Student: The binder covers a target helix and the loops around it. How do mutations change that fit?

The target is a thioredoxin-like fold protein from a Thorarchaeota archaeon: MPGDNAFIPYHSTTSLPLPSGKVRRIHTPGGLALKPTLYLFTQDGCANCPAAKAVVNEAFEGSDVQVRTMDLREMDSDLEYILLEHQIFVASTPAIIVENNGSMKLLYSGKIPDVETIRREVREFR

The starting 66-residue minibinder: GSSEKLERLKRLYEKASPFLRRQIAEILKERPDKDDPQVIDAIARYRRLLAKLKEEIDAAAAEADD

Co-folded model of the target and the binder:
């Protein structure tokens, strides 16, 4: 049954053909749960935080990626426990974390990526 | 239920404590100045997080015993 697998074999890049003979269908039952959330954590006195906000805004403005910017003081216990369950602790700001379908990854801590790099990393996390 | 919440919180605490100690140790390797505001903030958050988690475990245990 083509496209019957709820486990999505990612690695979809626009430049990669499917040379393995058959067209693979990726089927997502019940609609699209492929909208990542990107958390940007900041704090007062964070010298690199304004630049990180600008990079994230440029990278994902108009896209399906939902960006949530939060001061570390706004992080509630539930979110902090979820981060701990994924072995993430926000020690330095700016911190950039991607979440999709219950998976999470700390992409950057105390550093600012360039726009194309973070676009690629989020795309590959899908 | 309350018993499931208690067991989940206990498992989280057991794994989180050594993980967080390693995270603080790594921060101090990178930023050895203990007066660095980011180091101070990270240690304060580490302590609050473990204290809060312990309080929630104690509260959940009290509810389960009734």
């Amino acid at each position: 049954m083509p496209g019957d697998n709820a486990f999505i074999p990612y690695h979809s890049t626009t430049s990669l053909p499917l040379p393995s003979g058959k067209v693979r269908r990726i089927h997502t039952p019940g609609g699209l749960a492929l909208k990542p959330t990107l958390y940007l954590f900041t704090q007062d006195g964070c010298a690199n935080c304004p630049a990180a906000k600008a990079v994230v805004n440029e990278a994902f403005e108009g896209s399906d990626v939902q960006v949530r910017t939060m001061d570390l003081r706004e992080m509630d216990s539930d979110l902090e426990y979820i981060l701990l369950e994924h072995q993430i602790f926000v020690a330095s700001t700016p911190a950039i974390i991607v979440e999709n379908n219950g998976s999470m990854k700390l992409l950057y801590s105390g550093k600012i990526p360039d726009v194309e790099t973070i676009r690629r990393e989020v795309r590959e996390f899908r | 239920g309350s018993s499931e919440k208690l067991e989940r919180l206990k498992r989280l605490y057991e794994k989180a404590s050594p993980f967080l100690r390693r995270q603080i140790a790594e921060i101090l390797k990178e930023r050895p100045d203990k007066d660095d505001p980011q180091v101070i903030d990270a240690i304060a958050r580490y302590r609050r997080l473990l204290a809060k988690l312990k309080e929630e475990i104690d509260a959940a245990a009290a509810e389960a015993d009734d």

Tutor: Every structure and binding effect here is computed, not measured. Mutations are in the binder, and each mutant is compared with the parent sequence, the best so far.

Student: Binder L20 rests on target L84 and F89. Binder R45 touches target L72 and F89, salt-bridges E80 and hydrogen-bonds to V90's backbone. Is L20Q with R45L bad news for binding?

Tutor: Yes, predicted binding suffers greatly, and no reliable pose emerges. Losing either the hydrophobic contact or the charge pair could explain it.

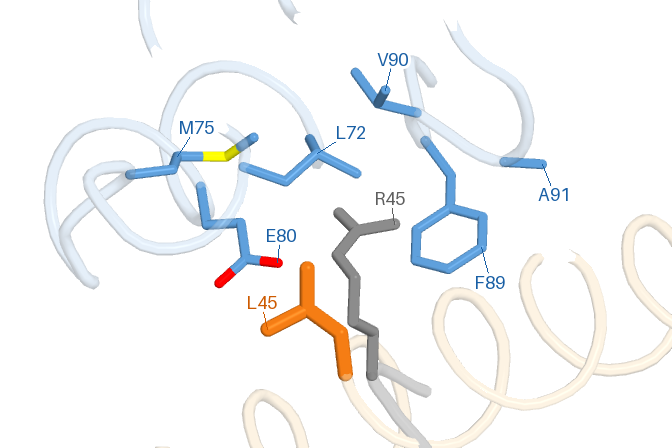
R45L overlaid on the earlier pose near target E80, F89 and V90, with the old side chain gray, the new orange and target residues blue. Throughout, dashed lines are the polar contacts of just the one model drawn; the text follows the consensus of the predictions, so the two can differ.

Student: Binder A16 touches target L84, and D41 hydrogen-bonds to target Q43. Does A16P with D41P make a stronger or weaker binder?

Tutor: A far weaker one, computationally, with no trustworthy pose. Proline lacks a backbone hydrogen-bond donor, so either helix may be disrupted.

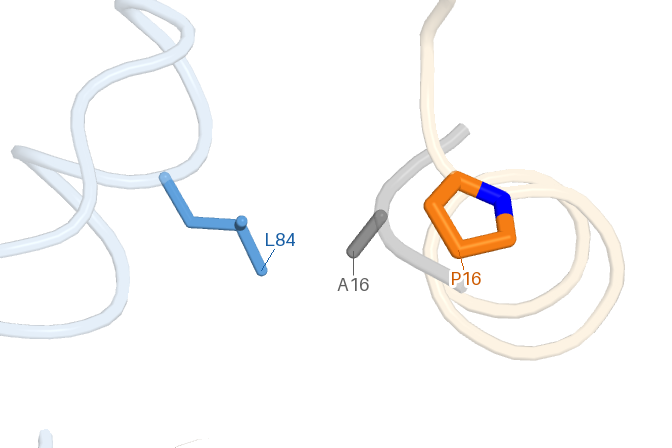
A16P beside target L84.

Student: Binder I27 sits against target A91. What's the likely effect of I27L?

Tutor: Likely a gain in binding, and it enters the parent sequence. Leucine only grazes target A91 and S92, so contacts don't explain this; perhaps it suits the helix better.

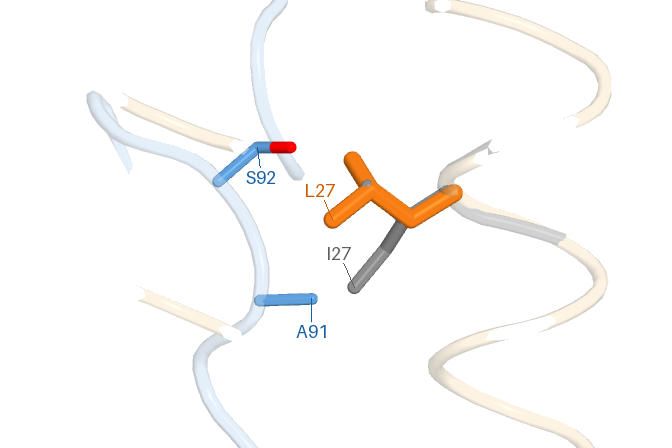
I27L near target A91 and S92, with the old binder overlaid on the new pose.

Student: Binder L12 now contacts target L84 and E85. True or false: L12F strengthens binding.

Tutor: True, predicted binding improves, and we keep it. The ring also reaches target Y81, probably covering that helix face more fully. Elsewhere, binder Q38 replaces D41 against target Q43.

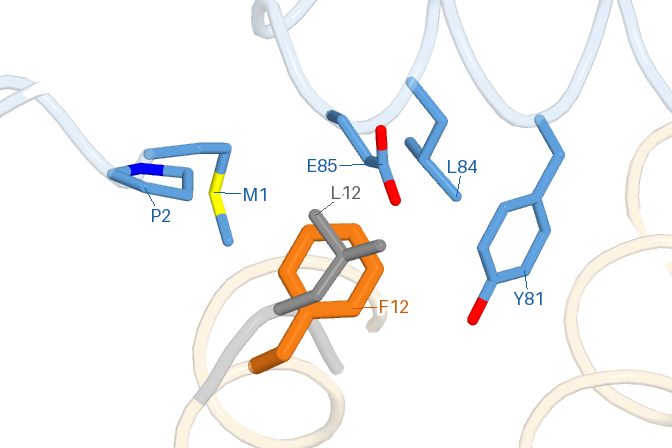
L12F beside target Y81, L84 and E85.

Student: Binder E56 hydrogen-bonds to target Y81. Does E56D improve or worsen binding?

Tutor: Neither; it looks neutral in the prediction, so E56 stays. The shorter acid keeps the hydrogen bond, suggesting either length serves.

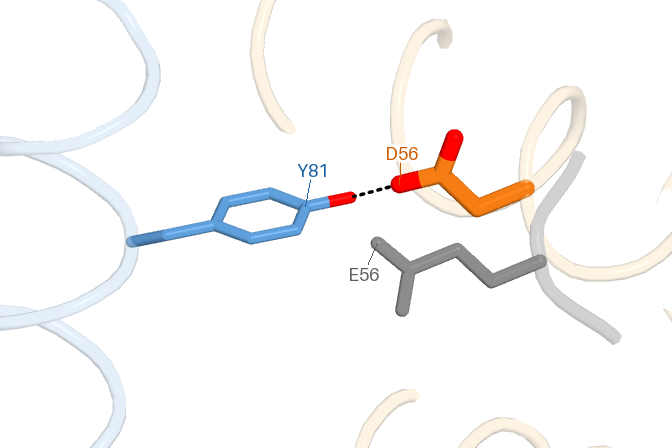
E56D beside target Y81.

Student: Back to binder A16, against target L84. With A16P alone, does the binder hold on as well?

Tutor: No, it is predicted to hold far less well. Proline still touches L84, but the pose moves, plausibly because the binder's first helix distorts.

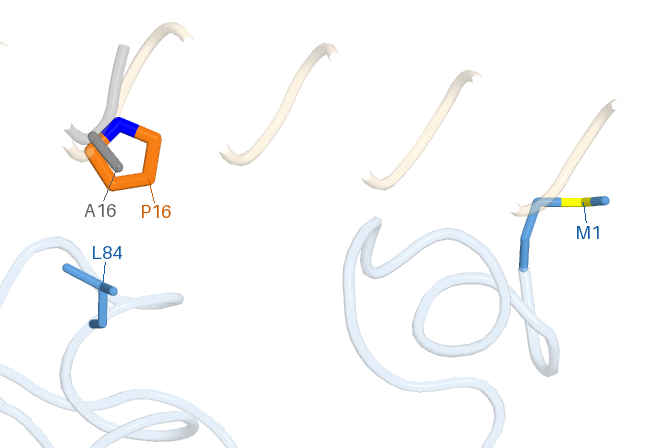
A16P with target M1 and L84.

Student: Binder L20 lies on target L84 and F89, while I24 just brushes F89. Is L20G with I24V bad news?

Tutor: Yes, modelled binding drops sharply, leaving no dependable pose. Glycine removes a hydrophobic side chain and loosens helices, making it my suspect, though valine may contribute.

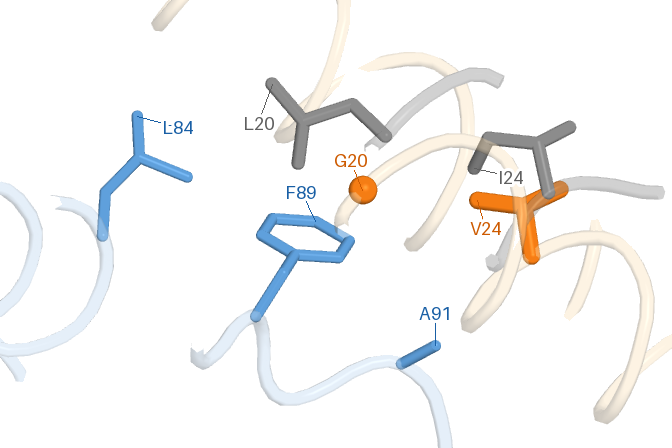
L20G and I24V near target L84, F89 and A91.

Student: Binder K52 salt-bridges target D78, and both it and L53 lean on target Y81. Stronger or weaker with K52R and L53I?

Tutor: Stronger, by prediction, and both join the parent sequence. The partners are unchanged. Arginine's flat, charged end may suit D78 and Y81, or isoleucine may fit better; this mutant can't separate them.

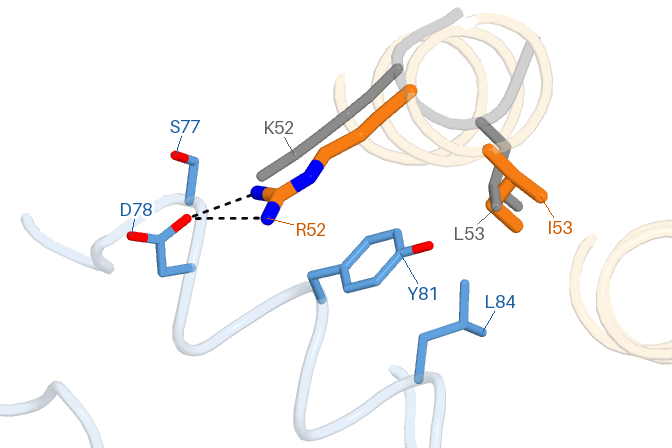
K52R and L53I near target D78 and Y81.

Student: Binder F19 nestles among target L84, Q87, I88 and F89, and R52 pairs with target D78. What should I expect from F19Q with R52S?

Tutor: Likely a large loss in binding, with no credible pose. An aromatic contact and a salt bridge are removed together, so either could be responsible.

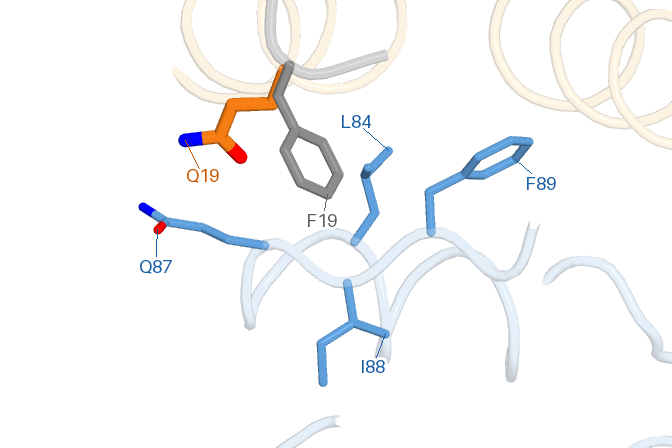
F19Q near target L84, Q87, I88 and F89.

Student: Binder R52 engages target D78 and Y81, while I57 has no persistent target contact. True or false: R52H with I57V strengthens binding.

Tutor: False; predicted binding weakens. Histidine, shorter and mostly uncharged, keeps Y81 but loses the D78 salt bridge. That seems the likelier cause, although valine, also without steady contact, could affect the fold.

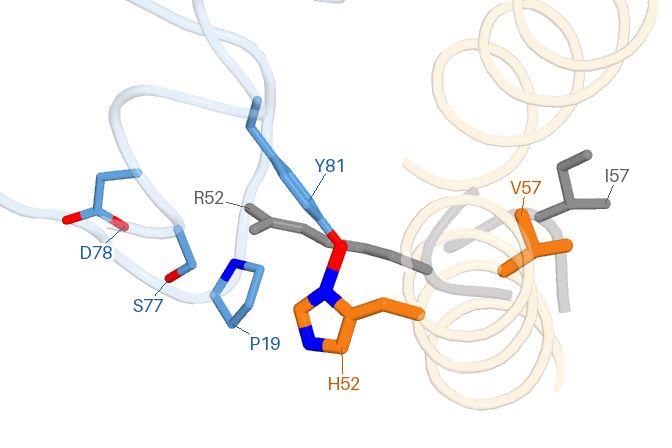
R52H and I57V with target S77, D78 and Y81.

Student: Binder R45 lies against target E80 and F89, with its salt bridge to E80 and hydrogen bond to V90's backbone. Does R45N improve or worsen binding?

Tutor: It worsens predicted binding greatly. The binder repositions, and asparagine touches F89 and bonds to target A91's backbone instead. The new contacts apparently cannot replace arginine's reach and charge.

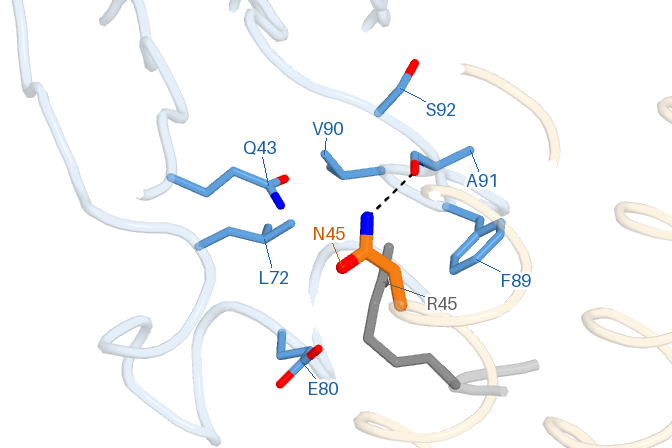
R45N near target E80, F89, V90 and A91.

Student: Binder E55 makes no lasting target contact. Does the E55R mutant hold on as well?

Tutor: Yes, about as well in the model, and E55 stays. Arginine finds no steady partner either, which probably explains why reversing the charge matters little.

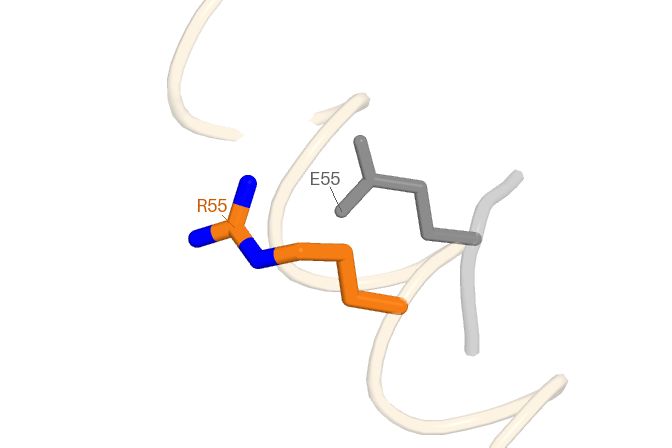
E55R, with no target residue close enough to draw.

Student: Binder L49 sits among target E80, Y81, L84 and F89. Is L49F bad news?

Tutor: Yes, computed binding suffers badly. The ring keeps E80, Y81 and L84, but the pose changes: binder positions 19 and 49 both leave target F89, and R45 loses its salt bridge. The space is probably too tight for phenylalanine.

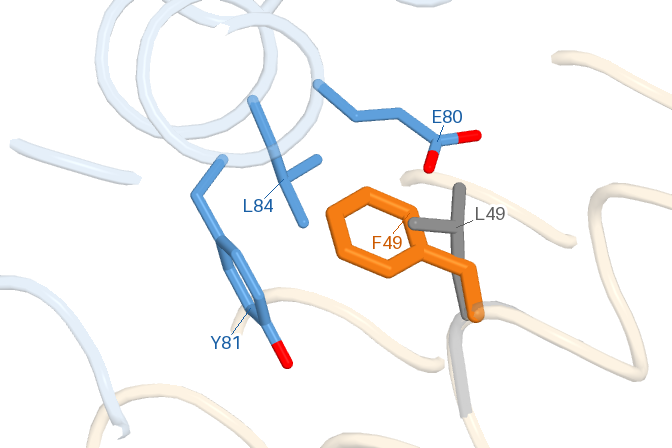
L49F near target E80, Y81 and L84, with the old binder overlaid on the new pose.

Student: Binder F12 covers target Y81, L84 and E85. Is F12A a stronger or weaker binder?

Tutor: A weaker one, as predicted here. Alanine makes no stable contact, and binder E56 loses its bond to Y81. Alongside leucine and phenylalanine, this suggests the position rewards hydrophobic bulk.

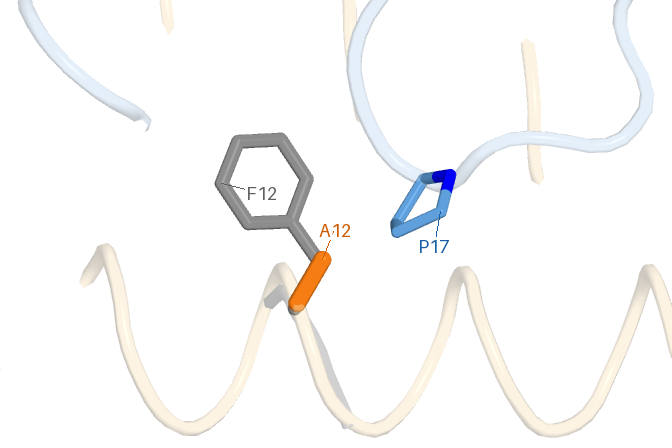
F12A with target P17, with the old binder overlaid on the new pose.

Student: What's the likely effect of A16Q, where the binder's alanine meets target L84?

Tutor: Likely no real change in binding, so alanine remains. Glutamine keeps L84 and adds a hydrogen bond to target Q87, perhaps merely replacing one to water. With room for glutamine, proline's problem looks like backbone geometry rather than size.

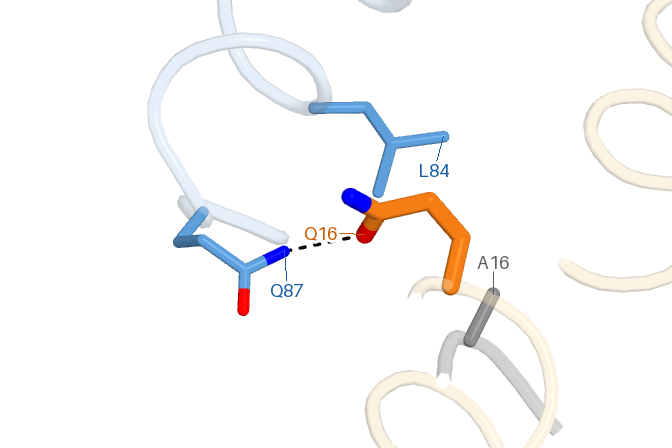
A16Q beside target L84 and Q87.

Student: Binder Q38 touches target Q43 and hydrogen-bonds to D44's backbone. True or false: Q38L strengthens binding.

Tutor: False; predicted binding is essentially unchanged, and we keep glutamine. Leucine retains the Q43 contact without the hydrogen bond, so that bond seems dispensable.

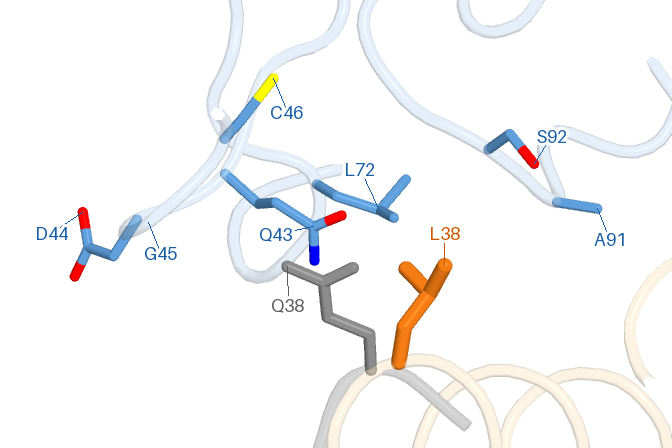
Q38L near target Q43, D44 and G45.

Student: And does Q38N, shortening that same side chain beside target Q43 and D44, improve or worsen binding?

Tutor: Neither; the prediction looks neutral. Asparagine hydrogen-bonds to Q43 instead of D44's backbone. This edge of the interface appears to accept polar and nonpolar residues alike.

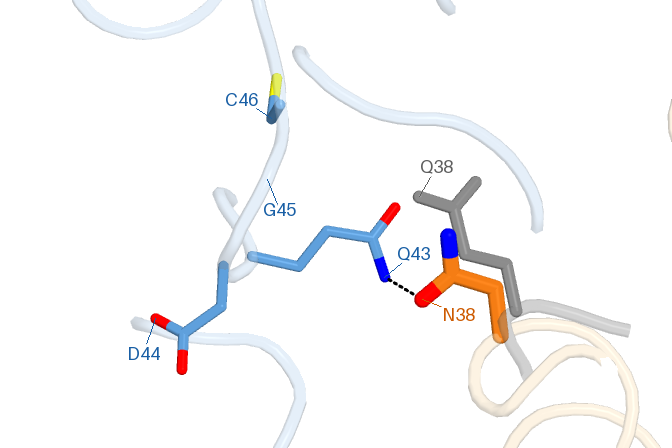
Q38N near target Q43 and D44.

Student: Which design is best overall?

Tutor: The parent sequence carrying L12F, I27L, K52R and L53I. It is predicted to bind far better than the start, with a confidently modelled interface.

Its sequence: GSSEKLERLKRFYEKASPFLRRQIAELLKERPDKDDPQVIDAIARYRRLLARIKEEIDAAAAEADD

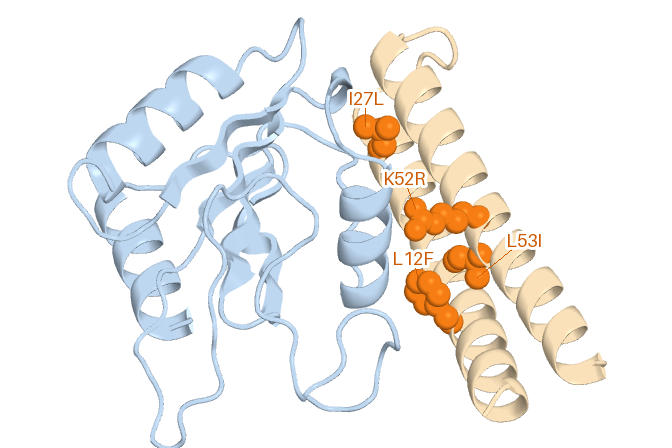
The final complex, with the target pale blue, the binder pale orange and side chains differing from the start as orange spheres.

Student: So what does this target want?

Tutor: The predictions favor hydrophobic cover over target Y81, L84 and F89: an aromatic ring at binder position 12, and leucine rather than a ring at 49. They also favor leucine at 27 and are consistent with keeping F19, L20 and I53, though those positions only changed in pairs.

Beside that patch, they favor long, positive side chains: binder R45 for target E80 and V90's backbone, and probably R52 for target D78. Binder positions 38, 55 and 56 tolerate the substitutions tried, and 16 accepts glutamine. The predictions argue against proline at 16, shrinking 12, crowding 49 and giving up either salt bridge.